The starting design was a helical minibinder of 81 residues, modelled with its first two helices lying against a DUF1016 N-terminal domain-containing protein from Bacteroidales.

Target sequence: MKEPGKKYNDEDNMLVNDLRSIVSKARSKAFAAVNYSLVERNWRIGQRIVEQEQNGASRAEYGKHVIEVASAALTEEFGKGFSKTNIKSYRRFYNFFRI

Starting binder sequence: SEEEKIKKLLKKILKKMLEKAEDPDTAPEVVAVGAVVYFKQIGDEESVKKGKAIADDPKVKYSPALRQKFIKELKKAIKAL

Backbone model:
Amino acid sequence: MKEPGKKYNDEDNMLVNDLRSIVSKARSKAFAAVNYSLVERNWRIGQRIVEQEQNGASRAEYGKHVIEVASAALTEEFGKGFSKTNIKSYRRFYNFFRI
Amino acid sequence: SEEEKIKKLLKKILKKMLEKAEDPDTAPEVVAVGAVVYFKQIGDEESVKKGKAIADDPKVKYSPALRQKFIKELKKAIKAL
């Protein structure tokens, strides 16, 4: 069933919802024991971006789309810190430090 | 509990960063990217600037001082968890 006026397709909506959950959980659990949770947050953001890219088309345009959607949605809801450059760096971070 | 699972994951991530930073075969770019993410979150602007220069330009010489500082901070963070 298609919803009129939908800004994003179902795959993009799942991505945005997952990213929102990651960011919201980190914020609700922030505590004075250093800013370590934000390191985990950025690693998890990177992980989710990579997963989306692997599930989508193999075209470079799809990868650019994923970054643009993530940046726009997170910036709109949470403000600064989620520029396209930052999202790309979180992707690099995850890729370099997979566990 | 959920908090225990989050703490365990964070510790694994920090340990992986330490493992790579201590490995002399790790490319300087990898260490620099980890350092930028880490030092940005603790507000060390100078270390962020140094790390970005290395991560973004392969002609910039590797900084043994930044690497050693990063290793020291990671060990402290892991022990605190």

All structures and outcomes here came from prediction, and none was measured in an experiment.

On binder helix 1, Leu9, Leu10 and Ile13 gathered around target Glu40, with target Tyr36, Trp43 and Arg44 alongside. Binder Met17, with Val30 and Val33 from helix 2, covered an aromatic patch formed by target Phe93, Phe96 and Phe97. Binder Glu29 and Asp56 made salt bridges to target Arg92, while binder Tyr38 and Ala77 rested against target Tyr36.

The first round, K20R, left the ranking about where it was. Binder Lys20 on helix 1 had lain against target Phe97. Arginine kept that contact and added a hydrogen bond to the backbone of target Phe96, but the extra bond brought no clear advantage, and lysine stayed.

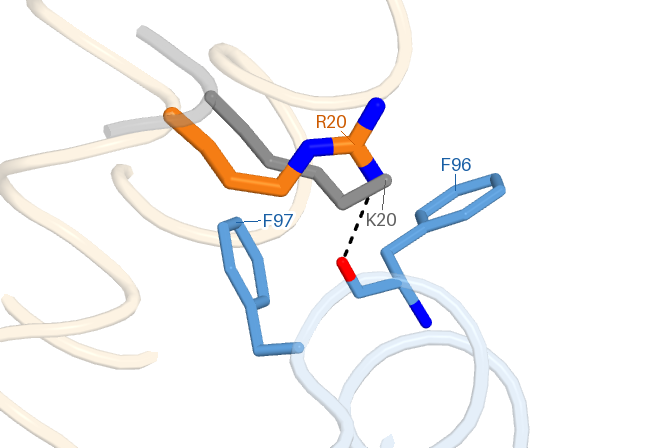
K20R beside target Phe96 and Phe97, with the old side chain in gray, the new one in orange and target residues in blue. Only one of the repeated predictions is pictured each time, with dashes for its possible hydrogen bonds; the discussion ignores those that don't recur across predictions.

In round 2, V37E gave a better predicted binder. Valine at this helix 2 position had touched only target Phe93. Glutamate preserved that contact, reached target Tyr90 and formed a hydrogen bond with target Asn42. The site appeared to suit a longer side chain, with a carbon stem to lie against the rings and a polar tip beyond them. This variant became the best design so far.

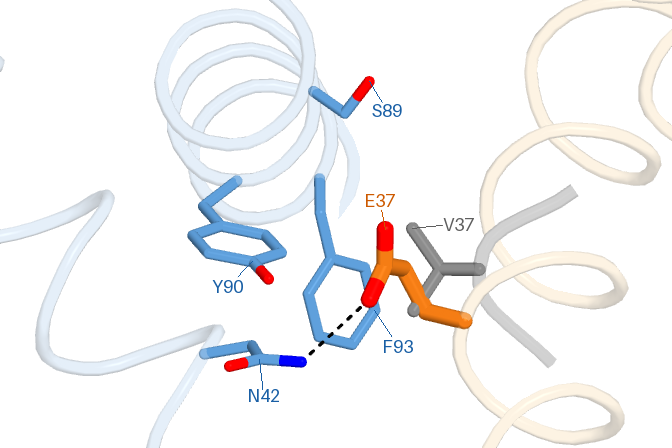
V37E with target Asn42, Tyr90 and Phe93.

Round 3 combined K12L + G34N and ranked far lower than the V37E design. Binder Lys12 had contacted target Ile99, and binder Gly34 on helix 2 had just grazed target Phe93 and Phe97. The variant could not be placed reliably on the target. Asparagine may have crowded the rings with a polar group, but its effect was not separated from that of the leucine.

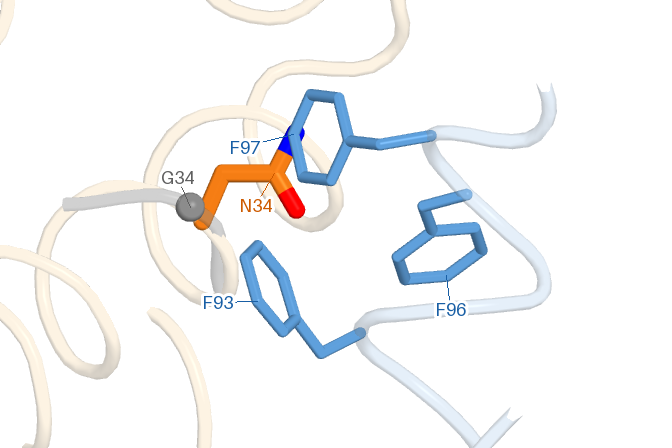
G34N, overlaid on the earlier design's pose, near target Phe93, Phe96 and Phe97.

K12M, in round 4, made no appreciable difference and was not kept. Methionine lay against target Ile99 as lysine had, although binder Lys20 lost a contact with target Phe96 that had appeared with V37E. The positive charge at binder position 12 therefore seemed dispensable.

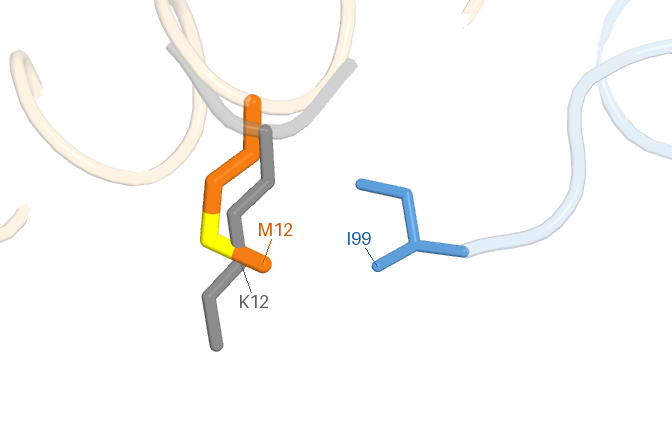
K12M next to target Ile99.

In round 5, V30L was strongly disfavored by the calculation. Like valine, leucine contacted target Phe96 and Phe97, but binder Leu9 lost touch with target Trp43, and binder Lys20 with target Phe96. One extra carbon in a snug site may have been enough to shift the seating of helix 1.

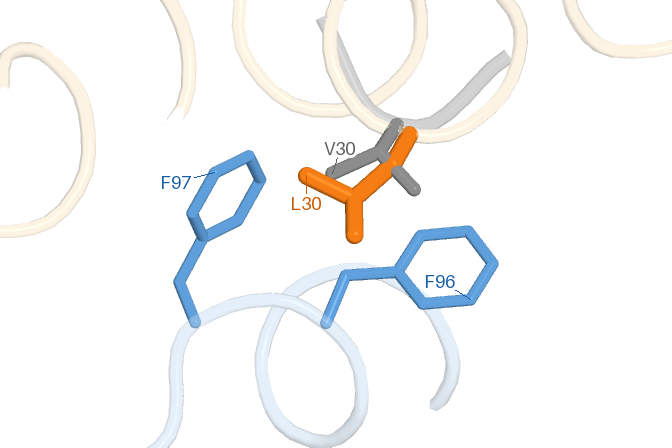
V30L against target Phe96 and Phe97.

Round 6, A55V + A77V, ranked level with the best design so far and was set aside. Binder position 55 on helix 3 only brushed target Arg92 with either side chain, and position 77 on helix 4 stayed against target Tyr36. Some contacts disappeared elsewhere, including the salt bridge from binder Asp56 to target Arg92, at no evident net cost.

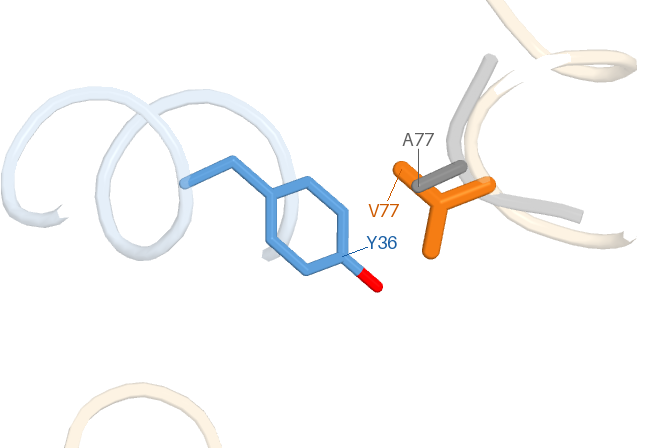
A77V beside target Tyr36.

The mutations of round 7, L10F + V30F, were expected to reduce affinity greatly. Binder Leu10 had touched target Tyr36, Val39 and Glu40, and phenylalanine gave up the last of these. At binder position 30, the new ring kept target Phe96 but lost Phe97. Target Tyr36 also exchanged binder Tyr38 and Ala77 for binder Leu81, suggesting that the added bulk had displaced the binder.

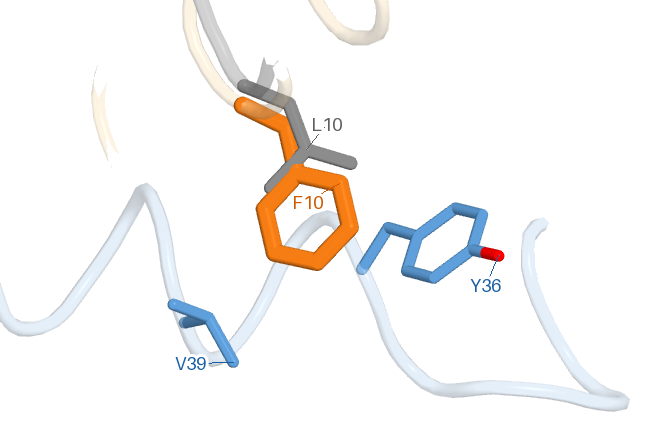
L10F near target Tyr36 and Val39, with the old binder overlaid on the new pose.

In round 8, L9Y + A55Y produced a poorer predicted binder. Tyrosine at binder position 9 retained leucine's contacts with target Trp43 and Arg44 but traded target Glu40 for Ile99. Binder Tyr55 made scarcely more contact with target Arg92 than alanine had, and that arginine lost its salt bridges to binder Glu29 and Asp56. Those losses may have mattered, though neither mutation could be blamed alone.

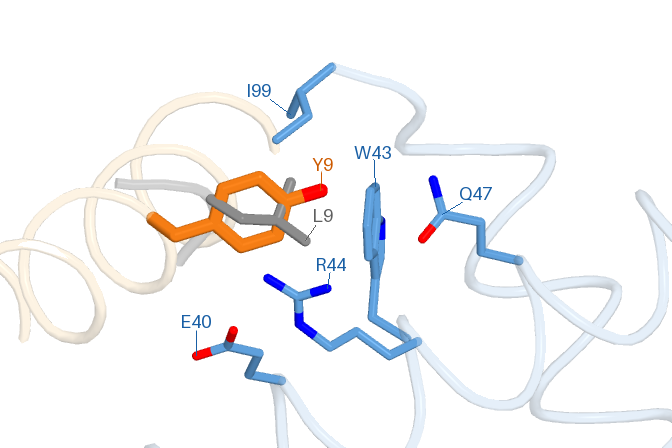
L9Y among target Glu40, Trp43, Arg44 and Ile99.

Round 9 tested L10S + Q41Y, which ranked lower. Binder Ser10 replaced leucine's nonpolar contacts with hydrogen bonds to target Glu40 and the backbone of target Tyr36. On helix 2, binder Gln41 had lain against target Asn35, Leu38 and Val39; tyrosine lost the valine but hydrogen-bonded to target Asn35, Arg41 and Asn42. Polar groups must shed water to pair at an interface, so the new bonds may not have repaid the loss of leucine's packing.

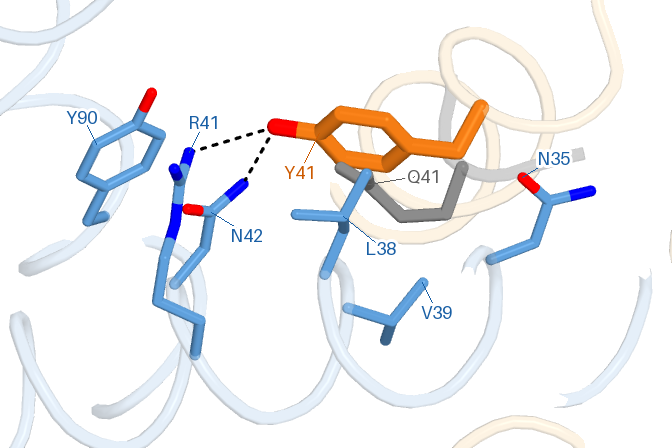
Q41Y with target Asn35, Leu38, Arg41 and Asn42.

M17F, in round 10, was expected to hurt severely. Binder Met17 had reached from helix 1 to target Phe93 and Phe97, and with phenylalanine there the complex had no dependable predicted arrangement. A flexible methionine could plausibly bend to fit these rings where a rigid, broader side chain could not.

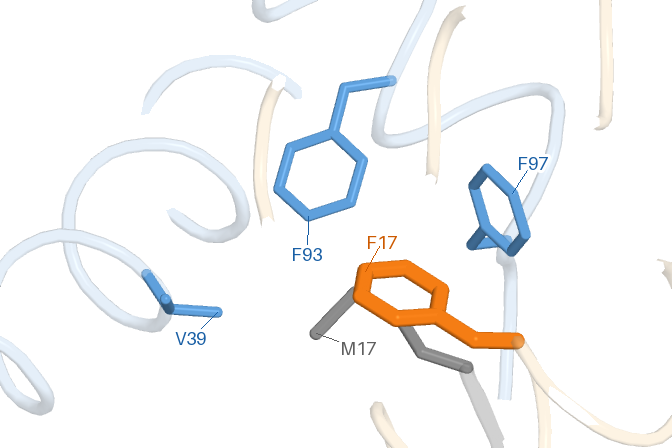
M17F near target Val39, Phe93 and Phe97.

Round 11 took V30F alone, and it was disfavored. As in round 7, the ring touched target Phe96 without keeping valine's contact with target Phe97, and binder Lys20 parted from target Phe96. Valine again seemed the better fit. The decline was smaller than for L10F + V30F, implying that L10F had added a penalty of its own in that pair.

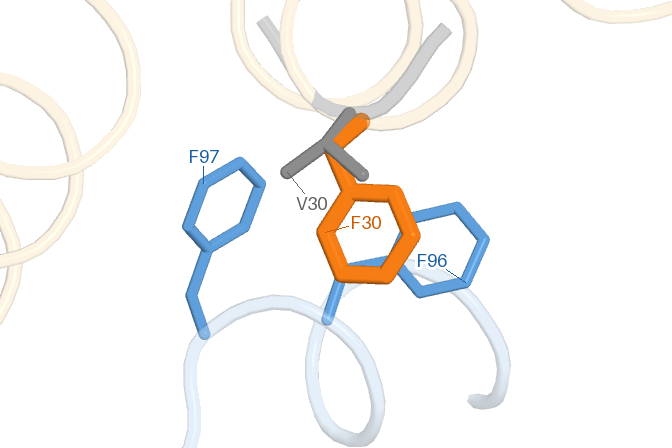
V30F beside target Phe96 and Phe97.

In round 12, I13N + K16W gave a much poorer predicted binder. On helix 1, binder Ile13 had nestled against target Glu40 and Trp43, and binder Lys16 against target Phe97. No trustworthy placement emerged for the variant. Either the loss of nonpolar surface at position 13 or the bulk of tryptophan at position 16 could have been responsible.

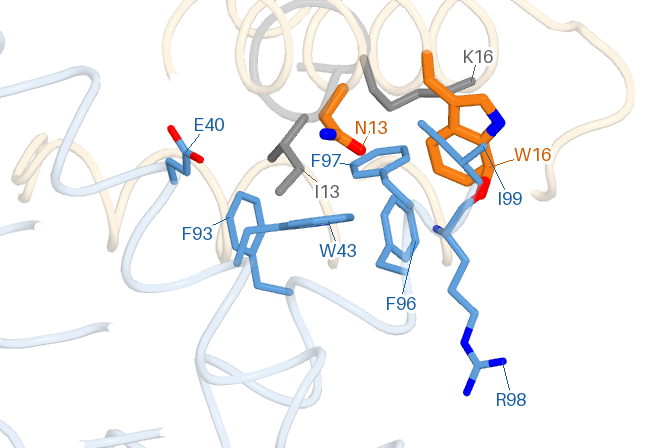
I13N + K16W with target Glu40, Trp43, Phe97 and neighboring residues.

Round 13 introduced L9R + Y38L, which was expected to enhance affinity. Binder Arg9 kept leucine's contacts with target Glu40, Trp43 and Arg44 and added a salt bridge to the glutamate, despite approaching the like charge of target Arg44. Binder Leu38 stayed against target Tyr36 without the hydrogen bond that tyrosine had made. Helix 1 also gained contacts, from binder Ile6 to target Glu40 and from binder Ile13 and Lys16 to target Ile99. The salt bridge offered a plausible explanation, but neither mutation was tested alone. Both joined V37E in the best design so far.

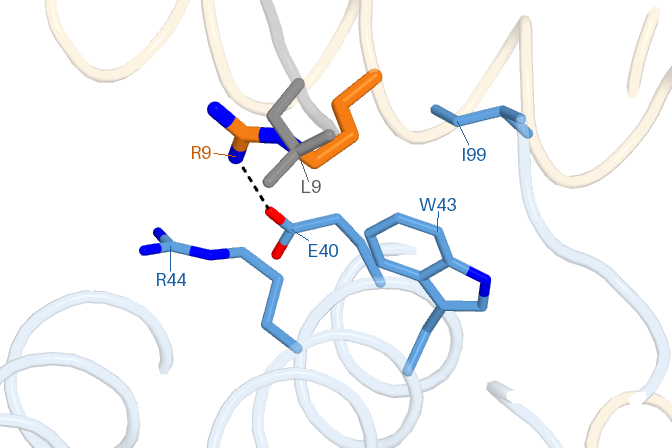
L9R among target Glu40, Trp43, Arg44 and Ile99.

Against this new reference, A32G in round 14 was essentially neutral. Neither alanine nor glycine at this position on binder helix 2 made any consistent contact with the target, and alanine was retained.

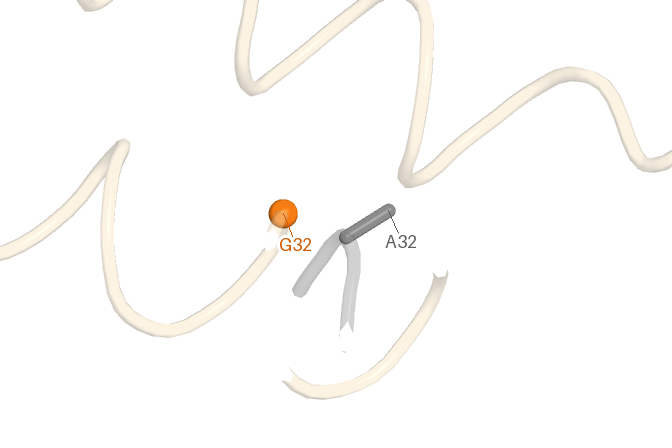
A32G, with no target residue close enough to be drawn.

I13A + E29D, in round 15, ranked far lower. Binder Ile13 had contacted target Glu40, Trp43 and Ile99, while binder Glu29 had paired with target Arg92 and leaned on target Phe96. With both side chains shortened, the binder's position became uncertain. This echoed round 12 in pointing to Ile13 as an anchor, although aspartate's shorter reach might also have contributed.

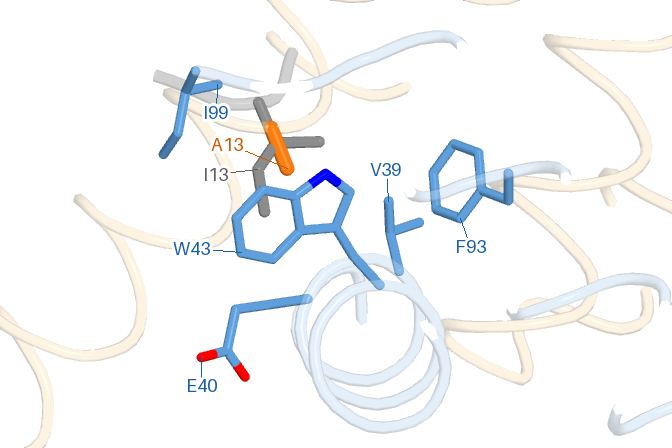
I13A, overlaid on the earlier design's pose, near target Glu40, Trp43 and Ile99.

In round 16, G34F was heavily disfavored by the calculation. Where glycine had hardly met the target, phenylalanine contacted target Phe93, Phe96 and Phe97. However, binder Glu29 lost both target Arg92 and Phe96, and binder Val30 lost target Phe97. The ring probably acted as a wedge at a point where the absence of a side chain had let helix 2 approach closely.

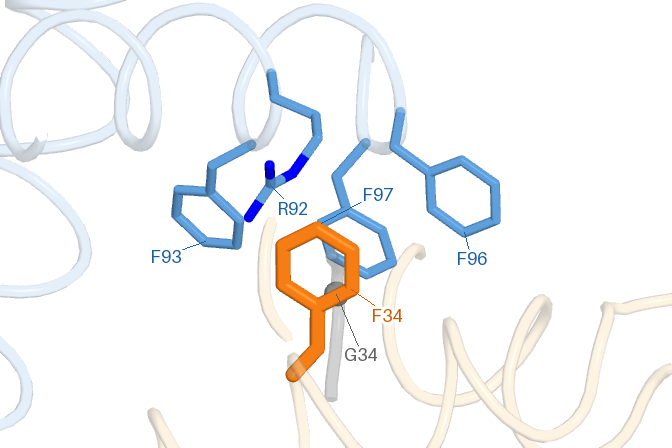
G34F with target Arg92, Phe93, Phe96 and Phe97.

Round 17, V30L + L38Y, was expected to hurt. Binder Leu30 still touched target Phe96 and Phe97, and the restored binder Tyr38 still touched target Tyr36, but binder Glu29 drew away from target Phe96. These contacts explained little, though the direction agreed with the earlier enlargements of Val30.

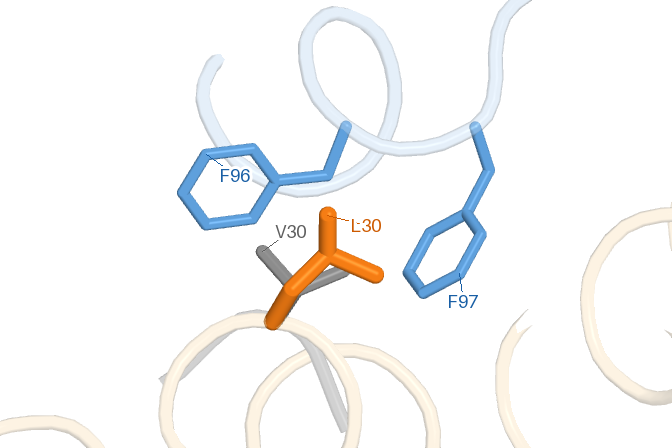
V30L next to target Phe96 and Phe97.

In round 18, R9K + G34M yielded a far poorer predicted binder. The modelled complex was too uncertain to show whether lysine could inherit the salt bridge from binder Arg9 to target Glu40. Since lysine conserved the charge, and every variant replacing binder Gly34 had fared badly, crowding of target Phe93 and Phe97 by methionine was the likelier cause.

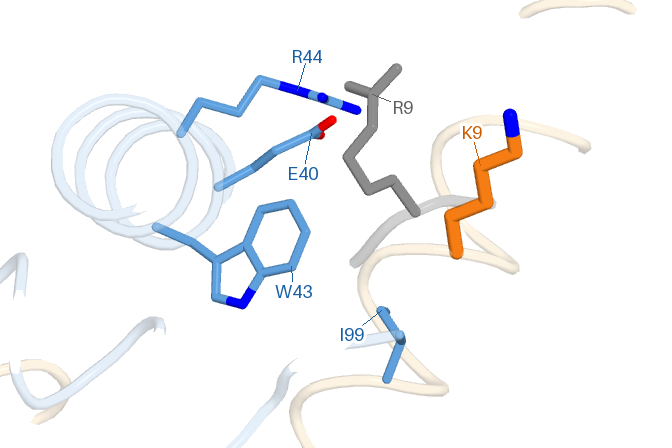
R9K near target Glu40, Trp43 and Arg44.

Round 19 paired E37R + Q41A and left the ranking little changed, so neither was adopted. Binder Arg37 lost glutamate's hydrogen bond to target Asn42 but still lay against target Tyr90 and Phe93. Binder Ala41 gave up glutamine's contact with target Leu38 and only skimmed target Asn35 and Val39. Tolerance of a reversed charge suggested that reach mattered more than charge at position 37, although the two mutations could have offset each other.

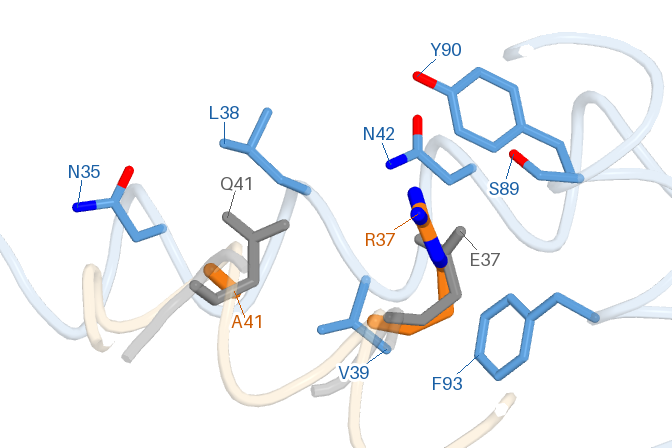
E37R + Q41A with target Asn35, Leu38, Asn42, Tyr90 and Phe93.

The best design overall was that of round 13, carrying L9R + V37E + Y38L. It ranked far higher than the start, and its interface was predicted with confidence.

Final binder sequence: SEEEKIKKRLKKILKKMLEKAEDPDTAPEVVAVGAVELFKQIGDEESVKKGKAIADDPKVKYSPALRQKFIKELKKAIKAL

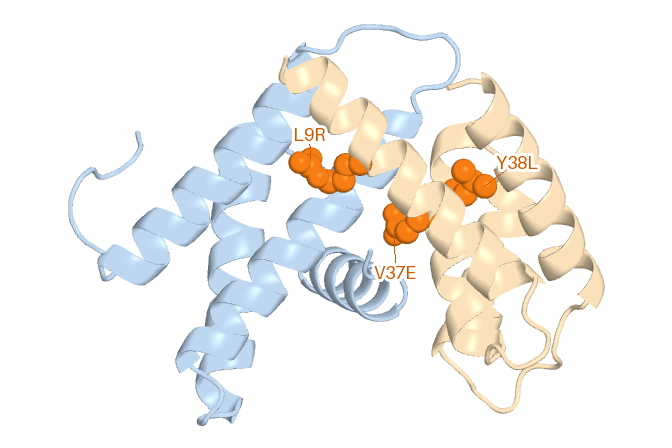
The final complex, with the target in pale blue, the binder in pale orange and side chains that differ from the start as orange spheres.

The predictions favored a binder that fitted closely over target Phe93, Phe96 and Phe97, with flexible methionine at binder position 17, compact valine at 30 and glycine at 34. Binder position 37 was best served by a long side chain with a polar tip, able to reach target Tyr90. Around target Tyr36, Glu40 and Trp43, the evidence came from paired mutations and favored binder Leu10 and Ile13 for nonpolar packing, along with the combination of binder Arg9, opposite the glutamate, and binder Leu38. The highest-ranked designs also kept binder Glu29 paired with target Arg92, whereas binder positions 12, 20, 32 and 77 tolerated modest changes. The changes to avoid were bulkier side chains at binder positions 17, 30 and 34, and probably small or polar ones at 10 and 13 or a ring at 10. Added contacts and hydrogen bonds did not improve the prediction when they came at the expense of that close fit.